# Recognizing a Strand-and-Loop Surface on a RAMA Domain-Containing Protein

An antibody approaching this site on a bacterial RAMA domain-containing protein meets two kinds of chemistry. Short strands expose proline, tyrosine, threonine and valine, while an adjoining loop carries aspartate, lysine and glutamine. The problem is to cover the nonpolar surface while finding partners for polar groups that lose their water.

Target sequence: MAKKSKKFDLTHLVHAGYVKEGQPLYFVSDPSKTCVVTKHPSGEYKVSTDGKQLVTVHAFAQTCLGTEPPDHASKWLRTAENKTLYELWHAEEEESLAA

Starting antibody Fv: VH: EVQLVQSGAEVKKPGSSVKVSCKASGGSFRFVAISWVRQAPGQGLEWMGGILVYVDTTNYAQKFQGRVTITADESTSTAYMELSSLRSEDTAVYYCARADFGTFIHDIWGQGTLVTVSS VL: NFMLTQPHSVSESPGKTVTISCTRSSGSISSHAVYWYQQRPGSAPTTVIYIDDKRPSGVPDRFSGSIDSSSNSASLTISGLKTEDEADYYCQSSGSAVGAGVFGGGTKLTVL

Structure prediction before any mutation:
């Protein structure tokens, strides 16, 4: 079976049930740098620290690092269960390919 | 109906430590931040630090680094703040406050705990 | 880091309108959520405004919040002033961590 998507998509992870609206995500090197999965008015999901400014996973990772992420931005945010968004994205891809 | 109930007032000697508790009743204690804010007599509010309960991760204001320890116990829905090496200028009312991650609403405060540091 | 500057005191008559300012010393006020707290003597603070201009349930609509990017400030406006509005008011700007933030110095509101 062909892959569903090759690009990371937080909205797809929410719809597939791997993360949920209101769920906290943590920067891997400093977990005090926390954001929350938040629904944008467009219907897409982004992240926010204050409910006011919604940013992409990429933008938040870049802010936490202080530079362009040196690898995929989804590797720099994790769940409370210590799964990075990168790991969750590839686990979802594996399940899609097995179907 | 979420309420935060703090432990009672304390009188301490300089150089000692105090540990204030903050018990949540009603609502979730899992995906919240508990902040500690103090107010010296006649003064304004001062943020001391906080804890992200689920991941047990603390943040401290630089002024209190090394003297403050904030902890939480999910099983009892209670947060704690311990301030060591007390001085007379640490005399203040200490408040805990809850922030809910999912809603970003910061509207639940404890009643405050007076800590008096005197010789 | 940064400071939030509030007037030390303001006063106004019952039925009138008062505005309390909160000016950020560095960085943009618009980039972070602003909260306003009311504290009556002998009581814990209560939130009257969150995320710039939103009211928690139970806060009357005569309380309003606003942001002015050109002056790098936030404002709390209280219309139809009542004697029970006499209190200390604090602004807070959110930090990078949920629940963390810098407080303004506070403003004593007197209703004459």
């Amino acid at each position: 079976m062909a892959k569903k998507s090759k690009k990371f998509d937080l909205t797809h992870l929410v719809h597939a049930g791997y993360v949920k609206e209101g769920q906290p995500l943590y920067f891997v090197s400093d977990p005090s740098k926390t954001c929350v999965v938040t629904k944008h008015p467009s219907g897409e999901y982004k992240v926010s620290t204050d409910g006011k400014q919604l940013v992409t996973v990429h933008a938040f990772a870049q802010t936490c690092l202080g530079t362009e992420p040196p690898d995929h931005a989804s590797k720099w945010l994790r769940t409370a269960e210590n799964k990075t968004l990168y790991e969750l994205w590839h686990a979802e891809e594996e399940e899609s390919l097995a179907a | 109906e979420v309420q935060l109930v703090q432990s009672g007032a304390e009188v301490k000697k300089p150089g000692s430590s105090v540990k204030v508790s903050c018990k949540a009743s009603g609502g979730s204690f899992r995906f919240v931040a508990i902040s500690w804010v103090r107010q010296a007599p006649g003064q304004g509010l001062e943020w001391m630090g906080g804890i992200l309960v689920y991941v047990d991760t603390t943040n401290y204001a630089q002024k209190f680094q090394g003297r403050v320890t904030i902890t939480a116990d999910e099983s009892t829905s209670t947060a704690y703040m311990e301030l060591s090496s007390l001085r007379s200028e640490d005399t203040a009312v200490y408040y805990c406050a809850r922030a809910d991650f999912g809603t970003f609403i910061h509207d639940i405060w404890g009643q405050g705990t007076l800590v008096t540091v005197s010789s | 880091n940064f400071m939030l500057t509030q007037p030390h005191s303001v006063s106004e008559s019952p039925g009138k309108t008062v505005t309390i300012s909160c000016t950020r010393s560095s960085g943009s006020i618009s980039s972070h959520a602003v909260y306003w707290y009311q504290q009556r003597p002998g009581s814990a603070p209560t939130t009257v405004i969150y995320i710039d201009d939103k009211r928690p349930s139970g806060v009357p609509d005569r309380f309003s919040g606003s942001i002015d990017s050109s002056s790098n400030s936030a404002s709390l406006t209280i219309s139809g002033l009542k004697t029970e509005d006499e209190a200390d008011y604090y602004c807070q700007s959110s930090g990078s961590a949920v629940g963390a933030g810098v407080f303004g110095g506070g403003t004593k509101l007197t209703v004459l």

Residues are numbered sequentially along each chain, not by an antibody scheme. All structures and outcomes here are computed predictions, untested by experiment.

At the start, the heavy chain lies across target Pro24, Tyr26, Ser32 and Val36, and both chains meet the target loop spanning Thr49 to Gln53. Each variant is made from, and compared with, the best design so far, called the parent.

## The heavy-chain loops and their light-chain neighbours

Consider first heavy-chain p.Leu52His together with light-chain p.Ser30Ile and p.Ser31Leu. Heavy-chain Leu52 grazes target Pro31, Ser32 and Thr34. The light-chain Ser30 backbone hydrogen-bonds to target Lys52, and Ser31 beside it brushes target Asp50 and Gln53. The combination is predicted to hurt binding. No reliable bound arrangement emerges, and the loss cannot be assigned to any one substitution.

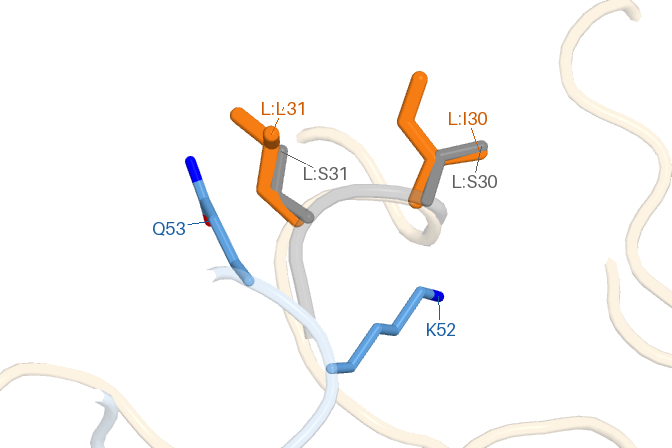
Light-chain p.Ser31Leu and p.Ser30Ile are laid onto the parent's pose near target Lys52 and Gln53, with old side chains gray, new ones orange and target residues blue. Throughout, dashed lines are the polar contacts of just the one model drawn; a bond that most other predictions lack is treated as absent in the text.

Heavy-chain p.Phe101Leu replaces a CDR-H3 ring that rests against target Pro24. Introduced into the binder, it gives a greatly improved predicted affinity and is carried forward. Leucine only skims target Pro24 and Val36, but heavy-chain Leu52 now meets target Ser32, and heavy-chain Tyr54 gains packing and a hydrogen bond with target Thr34. The smaller side chain may let CDR-H2 settle closer.

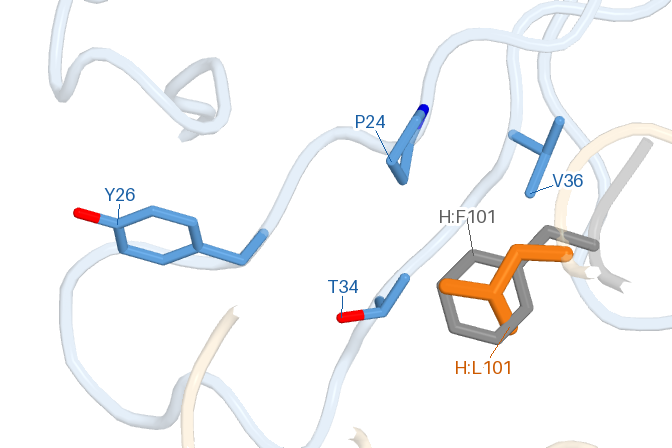
Heavy-chain p.Phe101Leu is shown with target Pro24, Tyr26, Thr34 and Val36.

The next variant combines heavy-chain p.Asn59Thr with light-chain p.Ile29Val and p.Ala97Val. Of the old residues, only Ile29 has a steady contact, a backbone hydrogen bond to target Lys52. The computed outcome against the parent is a gain, and all three are kept. Val29 preserves that bond, Thr59 and Val97 lightly touch target Ser32, and heavy-chain Thr57 gains contact with target Pro31. Better coverage of this loop may help, although the individual contributions are unresolved.

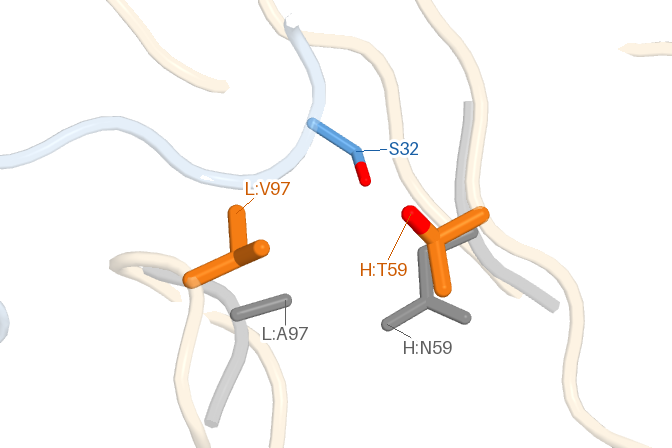
Light-chain p.Ala97Val and heavy-chain p.Asn59Thr are shown with target Ser32.

## The light chain along the charged loop

Light-chain p.His32Gln alters a CDR-L1 residue whose backbone hydrogen-bonds to target Lys52. It is expected to leave the antibody binding more tightly, and this variant becomes the parent. Glutamine makes the same bond, so the contacts do not explain the gain.

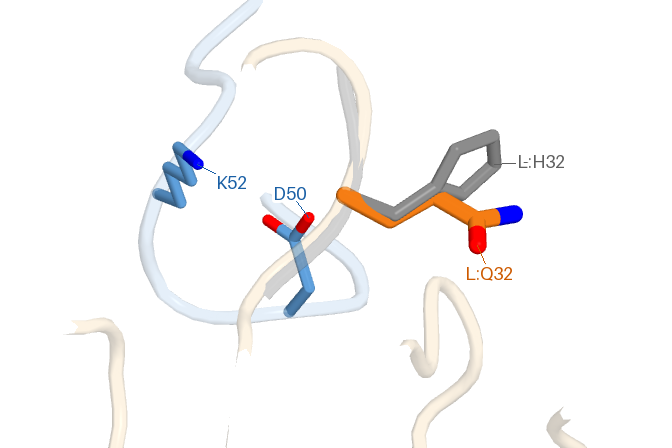
Light-chain p.His32Gln is shown with target Asp50 and Lys52.

In CDR-L3, light-chain p.Ser96Pro replaces a serine in glancing contact with target Thr49. The prediction reads as a loss in affinity. Proline makes no lasting contact, and its neighbours suffer: light-chain Gly95 and Val97 lose backbone hydrogen bonds to target Thr49, and Val97 leaves target Thr34. Proline's restricted backbone probably reshapes the loop.

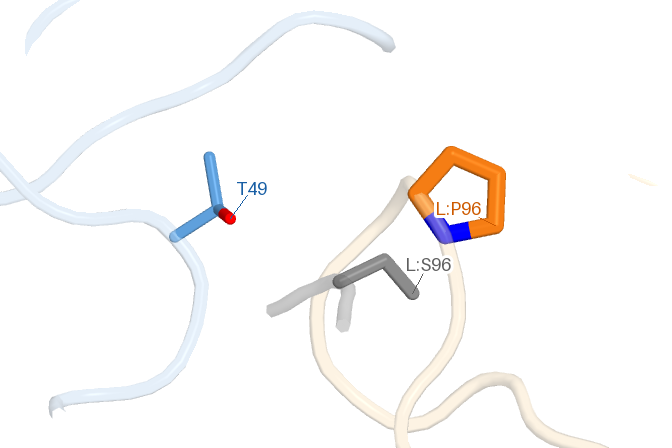
Light-chain p.Ser96Pro is shown with target Thr49.

Light-chain p.Ala33Asn enlarges a residue that nestles against target Asp50 and Lys52 and bonds to Asp50 through its backbone. In modelled binding, this variant is severely impaired. Asparagine hydrogen-bonds to target Lys52 and the Asp50 backbone, but the alanine's packing disappears. So do the packing of light-chain Asp52 against target Lys52, that of heavy-chain Thr57 against target Pro31, and the bond from light-chain Ser30 to target Gln53. The new hydrogen bonds apparently cannot repay a disturbed fit.

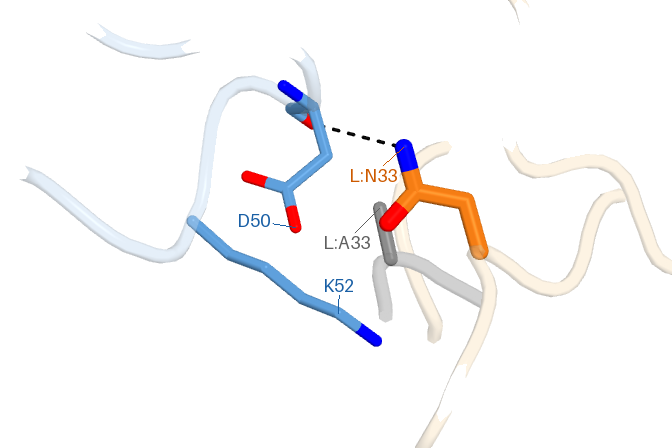
Light-chain p.Ala33Asn is shown with target Asp50 and Lys52.

## The heavy-chain aromatic residues

Heavy-chain p.Tyr54Asn concerns a tyrosine that covers target Pro24, Tyr26, Thr34 and Ala80 and hydrogen-bonds to Thr34. The substitution is predicted to hurt binding badly. The complex cannot be modelled with confidence. Asparagine can form hydrogen bonds, but presumably lacks the reach and broad face needed to span this patch.

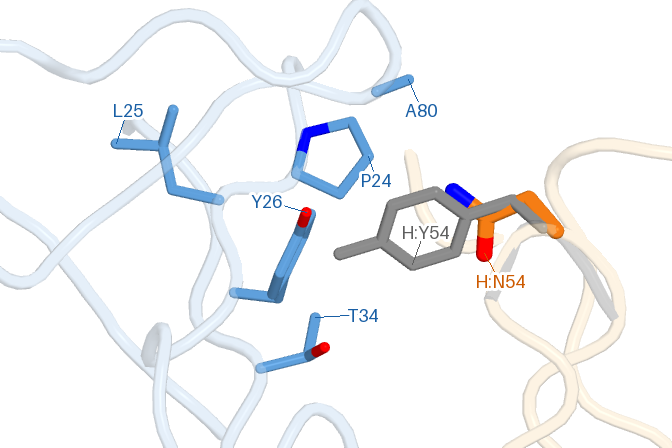
Heavy-chain p.Tyr54Asn is laid onto the parent's pose near target Pro24, Leu25, Tyr26, Thr34 and Ala80.

Heavy-chain Phe104 lies against target Val36 and the stretch from Ser48 to Gly51. Introducing p.Phe104Ser gives a computed affinity that is severely compromised. The antibody has no dependable placement, plausibly because serine leaves uncovered the surface that the ring buries between strand and loop.

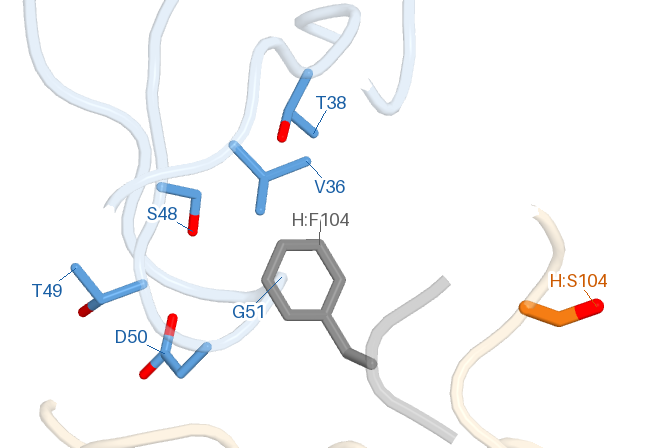
Heavy-chain p.Phe104Ser is laid onto the parent's pose near target Val36, Thr38 and Ser48 to Gly51.

Heavy-chain p.Phe31Met exchanges the CDR-H1 ring touching target Pro24 and Ala80 for a flexible chain. Relative to the parent, the predicted outcome is a large loss. Methionine finds no steady contact and the antibody shifts. Heavy-chain Leu52 leaves target Ser32, while heavy-chain Tyr54 loses its packing with target Tyr26 and its bond to Thr34. The ring seems to help position CDR-H2.

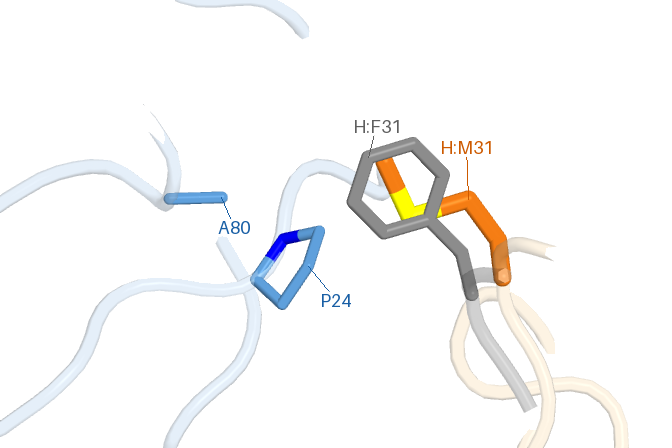
Heavy-chain p.Phe31Met is shown with target Pro24 and Ala80.

## Around target Lys52

Light-chain p.Ser31Asn changes a residue at the fringe of target Asp50 and Gln53. It is expected to leave binding about as tight as before, and the parent is retained. Asparagine brushes the same residues plus target Lys52, consistent with a peripheral position that accepts either small polar side chain.

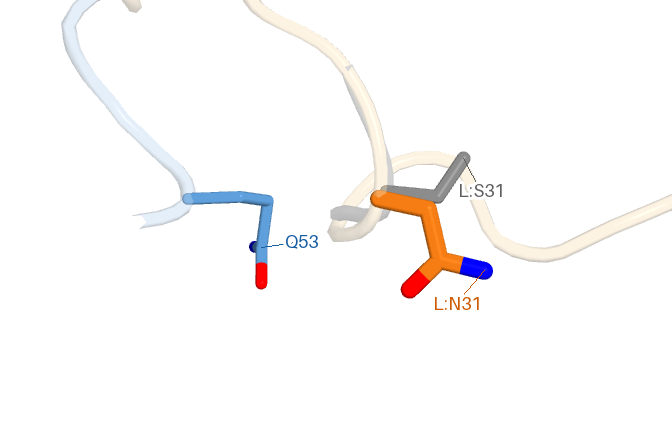
Light-chain p.Ser31Asn is shown with target Gln53.

Light-chain p.Asp52Gly removes a CDR-L2 side chain that lies against target Lys52 and forms a salt bridge with it. The modelled verdict is a large loss in affinity. No trustworthy complex results. Losing the charge pair is a likely cause, though glycine may also loosen the loop.

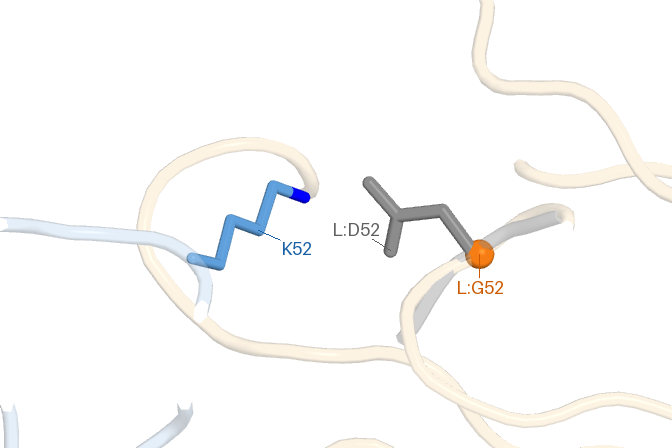
Light-chain p.Asp52Gly is laid onto the parent's pose near target Lys52.

Another variant joins heavy-chain p.Gly102Gln with light-chain p.Ser30Gln and p.Asp52Glu. In the parent, the glycine grazes target Gly22 and Val36, the serine backbone bonds to target Lys52 and Gln53, and the aspartate pairs with that lysine. In predicted binding, the variant is greatly impaired. Glutamate keeps the salt bridge and heavy-chain Gln102 meets target Gly22, but two light-chain backbone bonds vanish: position 30 to target Gln53, and Ala33 to target Asp50. Added bulk may displace the loops, although no single substitution can be blamed.

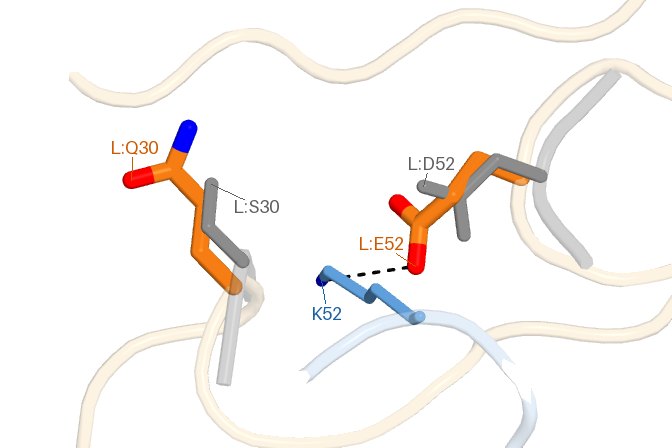
Light-chain p.Ser30Gln and p.Asp52Glu are shown with target Lys52.

## Side-chain shape in CDR-H1, CDR-L1 and CDR-H3

Consider heavy-chain p.Phe31Ile, which puts a branched side chain where the ring meets target Pro24 and Ala80. It is predicted to hurt binding greatly. Isoleucine keeps the contact with Pro24 but misses Ala80. Together with the methionine variant, this suggests that hydrophobicity alone cannot replace the ring's size and shape.

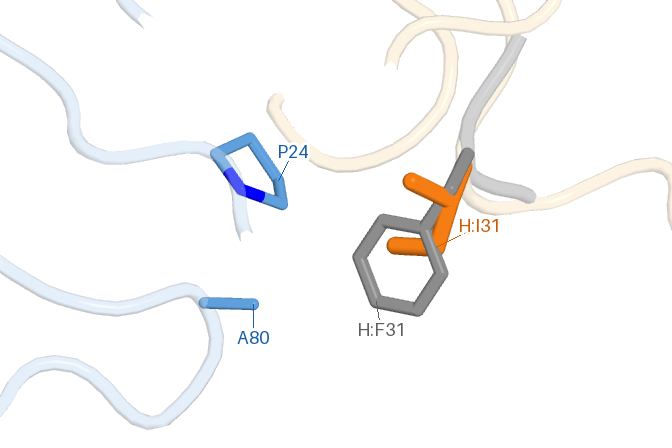
Heavy-chain p.Phe31Ile is shown with target Pro24 and Ala80.

Light-chain p.Ala33Pro replaces the alanine that touches target Asp50 and Lys52 and makes a backbone bond to Asp50. Once introduced, it compromises the computed affinity. Proline retains the packing but loses the bond, as might be expected of a residue without an amide hydrogen. Backbone bonds from light-chain Ser30 to target Gln53 and from light-chain Gln32 to target Lys52 also disappear.

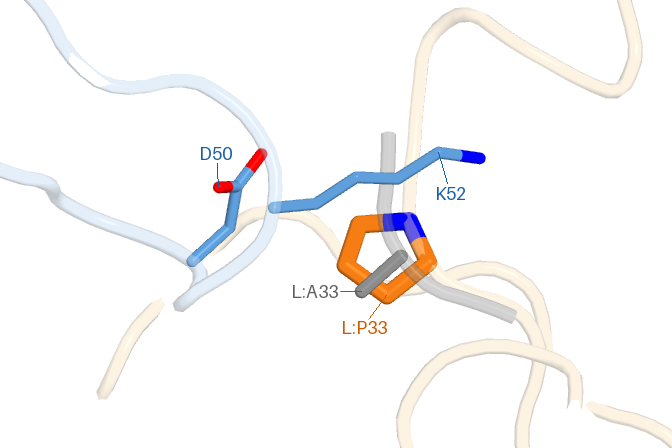
Light-chain p.Ala33Pro is shown with target Asp50 and Lys52.

Heavy-chain p.Phe104Arg places a long, positive side chain where phenylalanine covers target Val36 and Ser48 to Gly51. Against the parent, the predicted result is a large loss. No convincing bound geometry is found, despite the negative charge of target Asp50 nearby. Since serine also fares poorly, the site seems to prefer a broad nonpolar face.

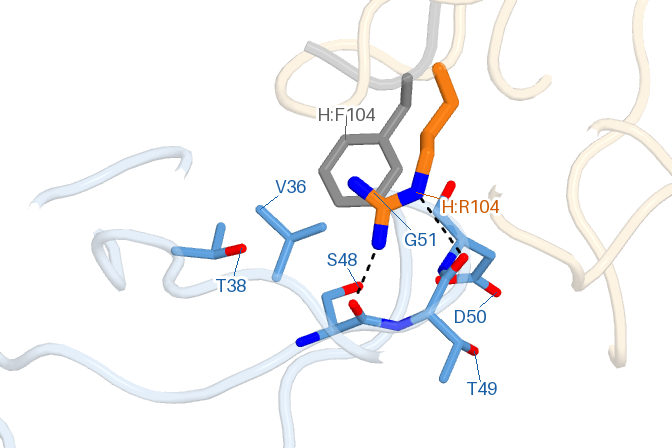
Heavy-chain p.Phe104Arg is laid onto the parent's pose near target Val36, Thr38 and Ser48 to Gly51.

Heavy-chain p.Gly102Tyr adds a ring where glycine only skims target Gly22 and Val36. It is expected to leave the antibody binding far less tightly. Tyrosine reaches target Glu21 and Gly22, but heavy-chain Leu101 loses its packing with target Pro24, and light-chain Ala33 its bond to target Asp50. That bond also disappears in the variant containing glutamine here, suggesting that glycine's size or flexibility helps both chains seat together.

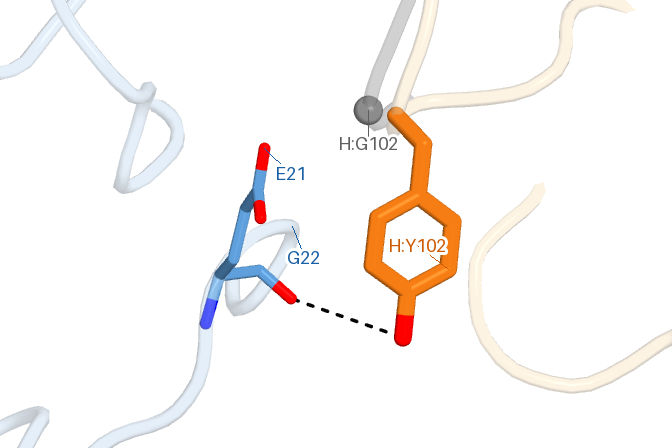
Heavy-chain p.Gly102Tyr is shown with target Glu21 and Gly22, the parent laid onto the variant's pose.

## The assembled interface

The best design carries heavy-chain p.Asn59Thr and p.Phe101Leu with light-chain p.Ile29Val, p.His32Gln and p.Ala97Val. It is predicted to bind far better than the start, and its interface is modelled with confidence.

Final sequence: VH: EVQLVQSGAEVKKPGSSVKVSCKASGGSFRFVAISWVRQAPGQGLEWMGGILVYVDTTTYAQKFQGRVTITADESTSTAYMELSSLRSEDTAVYYCARADLGTFIHDIWGQGTLVTVSS VL: NFMLTQPHSVSESPGKTVTISCTRSSGSVSSQAVYWYQQRPGSAPTTVIYIDDKRPSGVPDRFSGSIDSSSNSASLTISGLKTEDEADYYCQSSGSVVGAGVFGGGTKLTVL

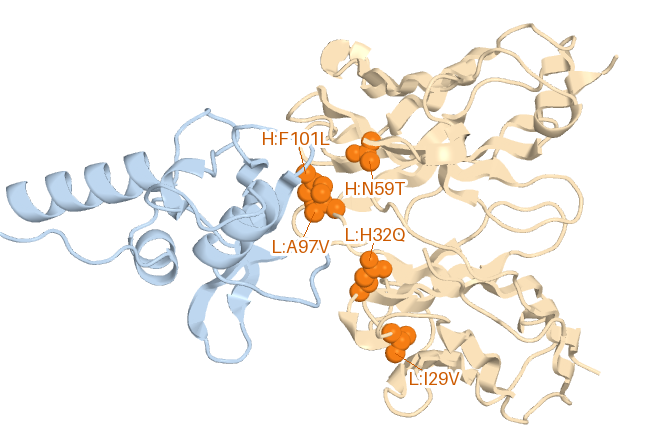
The final complex is shown with the target pale blue, the binder pale orange and side chains that differ from the start as orange spheres.

The predictions favor three heavy-chain aromatics: Phe31 over target Pro24 and Ala80, Tyr54 across target Tyr26 and Thr34, and Phe104 between target Val36 and the charged loop. Beside them, heavy-chain position 101 does better with leucine than phenylalanine, and 102 is best left as glycine.

In the light chain, they favor an acidic Asp52 opposite target Lys52, a small Ala33 with its backbone amide available, and CDR-L1 and CDR-L3 backbones placed to bond along target Thr49 to Gln53. They argue against replacing the three rings with polar or aliphatic side chains, placing proline at light-chain 33 or 96, and adding bulk that gains a local contact at the expense of the surrounding fit.